The target was a nuclear transport factor 2 domain protein from an unclassified Rutstroemia.

Target sequence: MNEPTEETQADVAAKAADVFVESFYDALNSPSGRSRLTSFYIKPSTLAPAEATITLNGNIIPNPAALQEMFEKKIEKTSYDAQSYDAHVINTNYNIGVEEGKLAGERDGSKMSIVVIVNGAVKYTSKNGDEGDERAFVENFVLVPNMEARNPKAPKGIRKWLIQSQIFRLVV

Starting minibinder: MEDLSIEELLAIIERKAAEIKDPEYRERAARLLAFLSRAAAKDPGGDPELRAMLQASLRALLRKIEKGDFERFFRRRRR

Co-folded model of the target and the binder:
């Protein structure tokens, strides 16, 4: 039995969310981060050909590259402030894109899938440079393991968790 | 997991949030609750996806209030 304990599951999920929320929203708030936005998402492979699923305010975005292009072409200055988040494990042994000989779970929680629920605000800069409208948002992510990070030769600092699905809603 | 409505969650959280001892966390909980309340009021006929997300956010907030586990919920502000 290779299932992580409940304590390990909670700790791993919380740490994954800490790293993810900090880096993802920092990336959205900078031009250099926006130019590398696709690096936060799963990459299709022979074993797992599906793109990440992305929905913004009820509109399906076909893939991470399309989402990145939208942010790179945005004229209006907006900034994201992730104010609160929570994380829960939804699968203790995630096996999409995993070779048949490596399907066993991991006690360290490195093979889980995790839901991250984020609440925050989006701020707009007015034409006069004054801070203008602030709108609340809610955003949900499913994070899954980055299988490239499991390679012993993986670069240090490689992302361990990638977005499989994302739903964003502006709410006020 | 409960089948509490958004309206029931808002009422419960309002009462419990007022009892939060730390004034910073009390204010942050009140702000989040106000945003979620306004979002629910503007969508009374209910986009199911939005309502499910609001419900999940409210349940997460309630759980953190009940456990007092605010450091793992509210993002830390830089000083």

None of these binders was made or tested, so every structure and binding effect here is a computed prediction.

## Mutant 1

We began with L32A/E49D/F73L. Binder L32 lay against target N119, and binder E49 touched target I167 and formed a salt bridge with R169. In the binder's tail, F73 covered target S84, Y85 and D86, with a backbone hydrogen bond to Y85.

With these mutations, the binder was predicted to hold the target far less firmly. All three smaller side chains only grazed the target, and both the salt bridge and the backbone bond disappeared. Lost reach was the likely problem, though we could not single out one position.

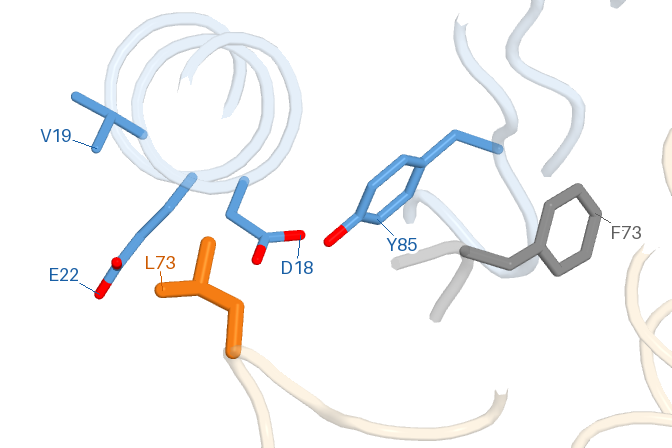
F73L near target D18, E22 and Y85, with the old binder overlaid on the new pose, the old side chain gray, the new one orange and target residues blue. These views use one predicted model apiece and draw its polar contacts as dashes; the description keeps to bonds found in a majority of the models.

## Mutant 2

Next came E49Q/M53Q/K64R, all in the binder's third helix. E49 paired with target R169, M53 rested on a target patch including V138, N140 and I167, and K64 paired with target D86.

The predicted affinity came out behind the starting design's. R64 kept its salt bridge, and Q53 made hydrogen bonds to target N140 and the I167 backbone, but neutral Q49 lost the pairing with R169. The new bonds may not have repaid that loss and the cost of burying a polar group.

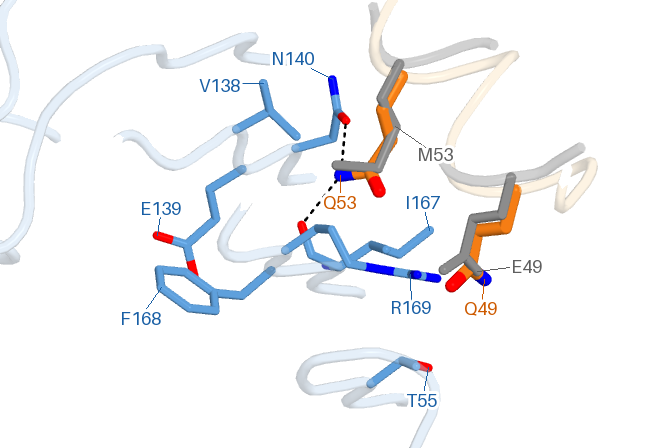
M53Q and E49Q near target V138, N140, I167 and R169.

## Mutant 3

In E49M/R72Q/F74N, the partner of target R169 changed along with two tail residues: R72, which only brushed the target, and F74, which leaned on target S84.

The computed result was a large loss in binding. No reliable pose emerged, so there were no new contacts to read. Removing a charge pair and an aromatic contact together may have loosened two parts of the interface.

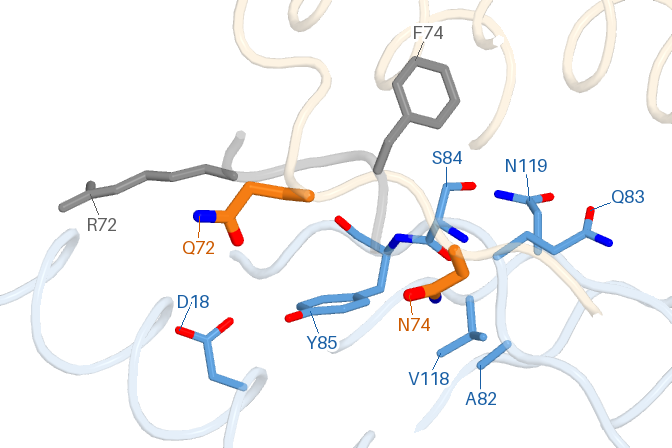
R72Q and F74N near target Q83, S84 and Y85, with the mutant overlaid on the earlier pose.

## Mutant 4

E49F/R63I/R75K changed three charged binder residues. E49 paired with target R169, and R63 with target D86. R75 paired with target E22 and D26, lay along A82, Q83 and Y85, and bonded backbone to backbone with Q83.

Predicted binding went down sharply, and the binder could not be placed with confidence. Hydrophobic residues at 49 and 63 could not form salt bridges, a plausible cause that left the lysine's own effect unknown.

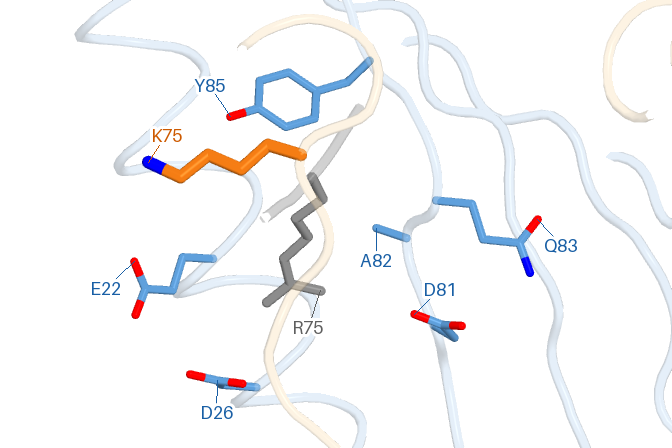
R75K near target E22, D26, Q83 and Y85.

## Mutant 5

Now to F35W/A56M. F35, in the binder's second helix, touched target A136, while A56, in the third, scarcely reached target I117.

When these mutations were introduced, predicted binding improved, and this became the best design so far. W35 spread across target N119, A136, F137, V138 and V171, and M56 reached I117 and N140. The larger side chains probably filled unused space over the target's sheet, although their contributions were not separated.

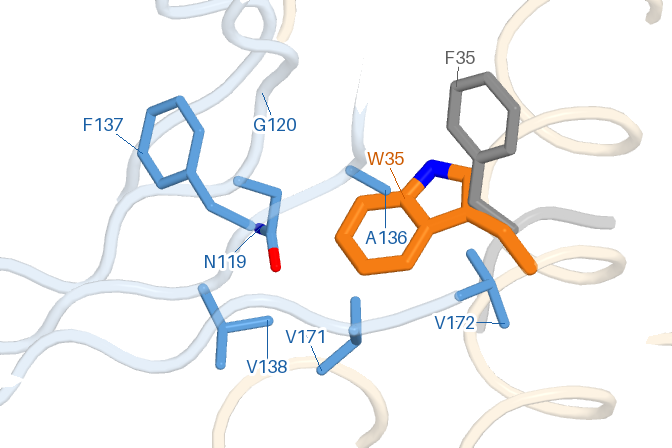
F35W near target N119, A136, V138 and V171.

## Mutant 6

On that new background came E49D/L50I/R75M. Binder E49 and L50 both met target R169, and R75 now paired with target E22 while lying along the Q83 strand.

Modelled binding was much weaker than that of the best design so far. I50 kept its contact, and M75 kept the packing and backbone bond, but the salt bridges at 49 and 75 were gone. That suggested charge mattered, and that aspartate was too short to replace glutamate at 49.

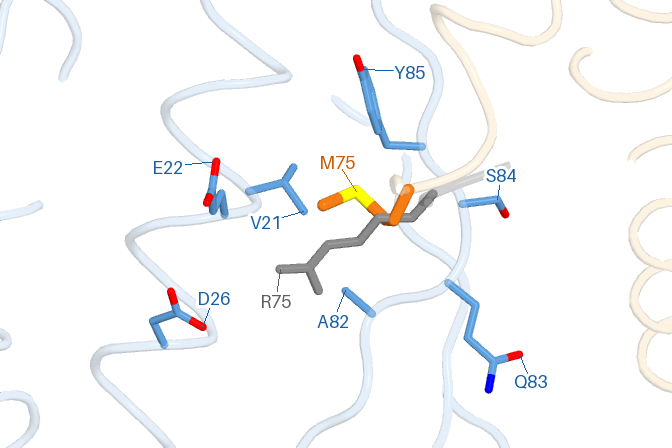
R75M near target V21, E22, Q83 and Y85.

## Mutant 7

Then came D3G/M53L/K64H. Binder D3 had no lasting target contact, M53 sat on the target patch around V138 and I167, and K64 formed a salt bridge with target D86.

The binder was predicted to hold the target more firmly, so all three mutations were carried forward. L53 covered nearly the same patch, H64 hydrogen-bonded to target D86, and G3 remained free of steady contacts. Binder W35 also reached target V172. Leucine, being less flexible than methionine, may have settled in at lower cost, but no mutant isolated it.

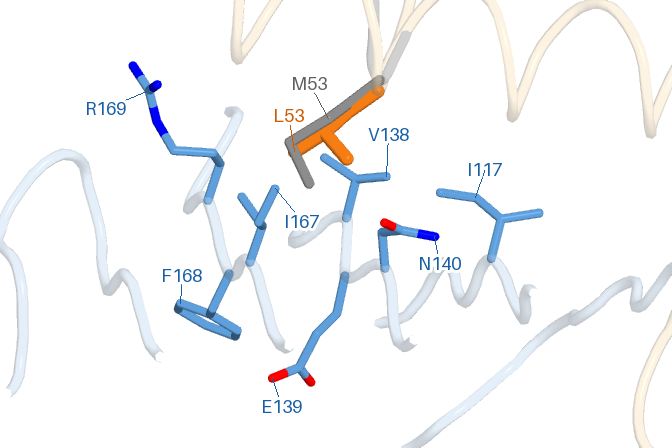
M53L near target V138, N140, I167 and R169.

## Mutant 8

In A39G/R63E/F74Y, the original binder residues touched three parts of the target: A39 met V171, R63 paired with D86, and F74 leaned on S84.

The predicted affinity fell far behind the best design so far. G39 hardly reached the target, Y74 had no steady contact, and E63 put a negative charge beside target D86. Repulsion was an obvious suspect, though glycine could also have weakened the second helix.

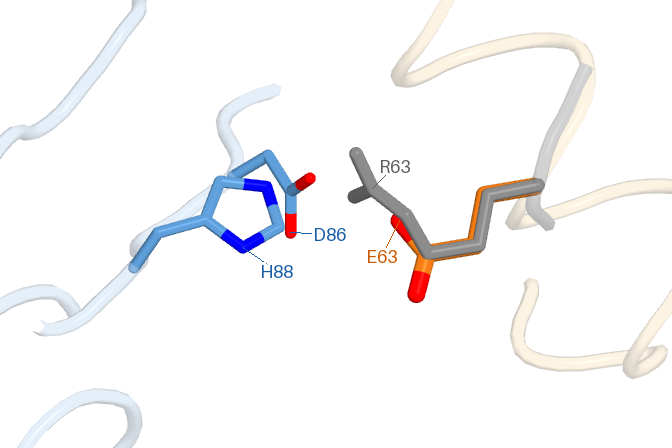
R63E near target D86 and H88.

## Mutant 9

A60V/R79Y changed a small third-helix residue resting on target D86, and the binder's terminal arginine, which had no steady contact.

The result was a predicted loss in binding. Y79 found no partner. V60 added a contact with target H88, but binder M56 lost target N140 and binder F73 lost target D86. The branched valine may have crowded a close fit.

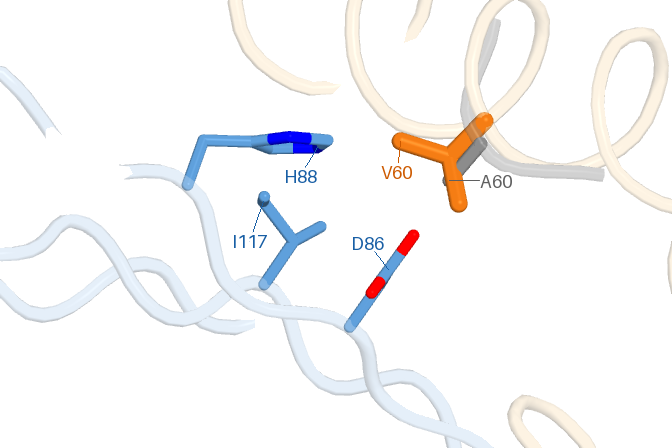
A60V near target D86, H88 and I117.

## Mutant 10

Next was L32K/R78K/R79E. Binder L32 lay on target N119, R78 formed salt bridges with target E22 and D26, and R79 had no regular partner.

Computed binding dropped steeply. K32 hydrogen-bonded to target Q83 and S84, but binder R28 lost its bond to the Q83 backbone, and binder W35 lost contacts too. K78 only skimmed target E22, and E79 made no steady contact. Burying a lysine, or adding an acid near an acidic target patch, could each have been costly.

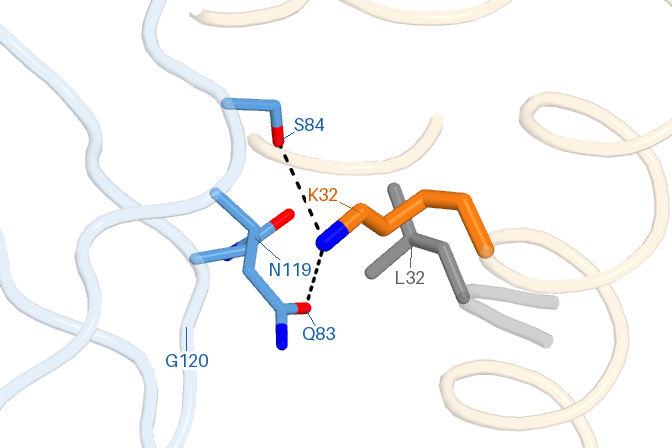
L32K near target Q83, S84 and N119.

## Mutant 11

L4M/R78K repeated one of those mutations. Binder L4 had no steady contact, while R78 paired with target E22 and D26.

Predicted binding held about steady, and the best design so far was retained. M4 made no lasting contact, and K78 kept the salt bridge to D26. Lysine therefore seemed adequate here, which pointed toward L32K or R79E in the previous loss.

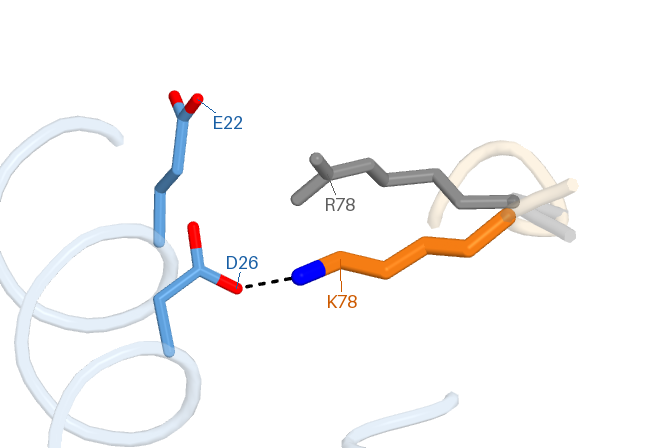
R78K near target E22 and D26.

## Mutant 12

In R38N/A60V, binder R38 had only grazed target V172, and A60 sat against target D86.

Modelled binding was far weaker than that of the best design so far, with no dependable pose. Valine at 60 had allowed a pose before, so R38N or the combination was suspect. R38's faint contact did not explain this, although asparagine is generally poor at supporting helices.

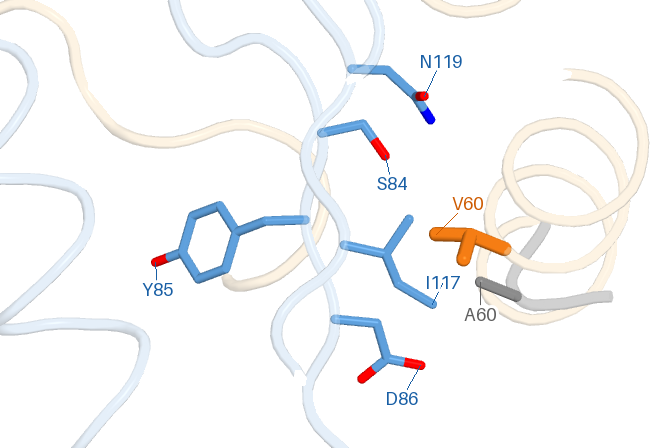
A60V near target D86, I117 and N119.

## Mutant 13

M56I/F74N altered the binder methionine lying on target I117 and N140, and the phenylalanine on target S84.

The binder was predicted to hold the target much less firmly, and its position was uncertain. Both mutants containing F74N had now lost their pose, suggesting that the ring helped seat the tail. A poor fit of branched isoleucine at 56 also remained possible.

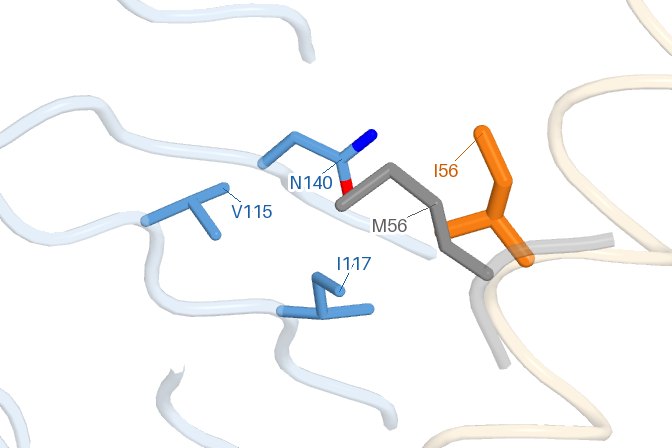
M56I near target V115, I117 and N140.

## Mutant 14

With A18P/M56E, we changed binder A18, a first-helix residue with no steady contact, and again M56, on target I117 and N140.

The predicted affinity came out roughly even, so neither mutation was kept. P18 stayed off the interface. E56 still lay on I117 and hydrogen-bonded to N140, suggesting that a long, flexible side chain could serve here even with a charged tip.

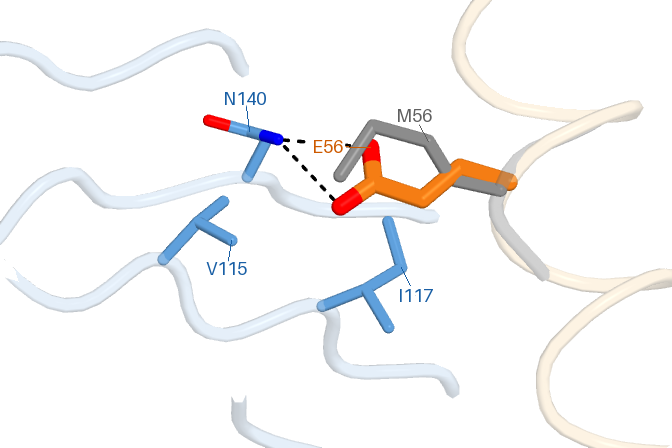
M56E near target V115, I117 and N140.

## Mutant 15

In L36M/E49A, binder L36 had only brushed target N119, while E49 touched target I167 and paired with R169.

The computed result was a loss against the best design so far. M36 remained a marginal contact, A49 gave up the salt bridge, and binder L53 shifted from target I167 toward I117. The missing glutamate was the likelier cause.

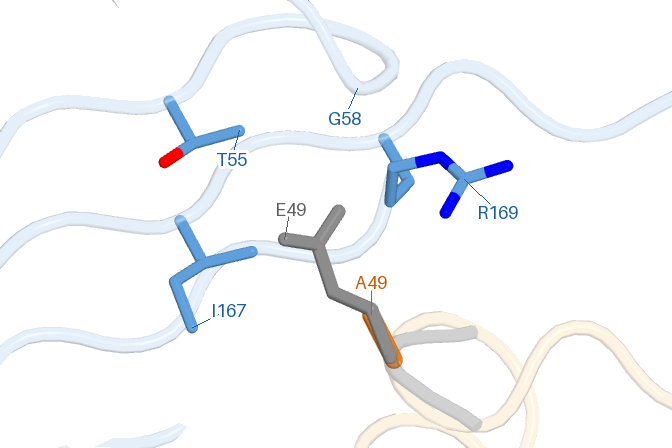
E49A near target I167 and R169.

## What the predictions favored

The best design overall was mutant 7, carrying D3G/F35W/M53L/A56M/K64H. It had a confidently modelled interface and was predicted to bind far better than the start.

Final sequence: MEGLSIEELLAIIERKAAEIKDPEYRERAARLLAWLSRAAAKDPGGDPELRALLQMSLRALLRHIEKGDFERFFRRRRR

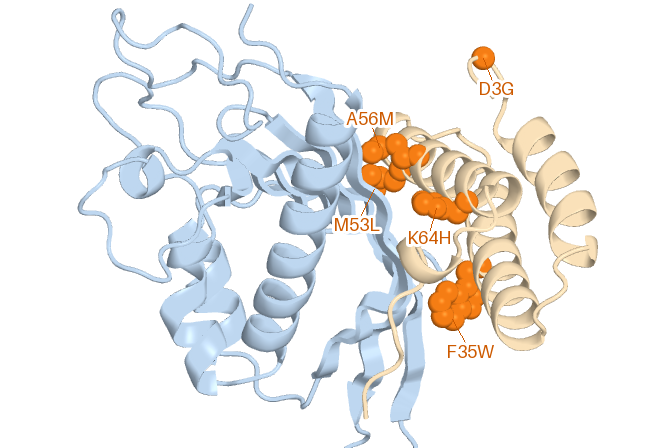
The final complex, with the target pale blue, the binder pale orange and side chains that differ from the start as orange spheres.

Since mutations always came in groups, these preferences were inferences. Over the target's sheet, the predictions favored hydrophobic binder residues: leucine at 32 on N119, tryptophan at 35 on A136, and leucine at 53 on V138 and I167. Position 56 suited a long side chain reaching target I117 and N140, while 39 and 60 did best as alanine.

Around that core, they favored complementary charge. Binder E49 faced target R169, and every mutant that replaced it did worse. Target D86 was met by binder R63 and a hydrogen-bond donor at 64, and the target's E22/D26 patch by binder R75 and a positive residue at 78. In the tail, they favored keeping F73 and F74, with the backbone of 73 and 75 bonded to the target's Q83–Y85 strand.

The changes to avoid were shortening or neutralizing E49, placing an acid beside target D86, crowding position 60, replacing the tail's phenylalanines, and trading hydrophobic packing at 32 or 53 for extra hydrogen bonds.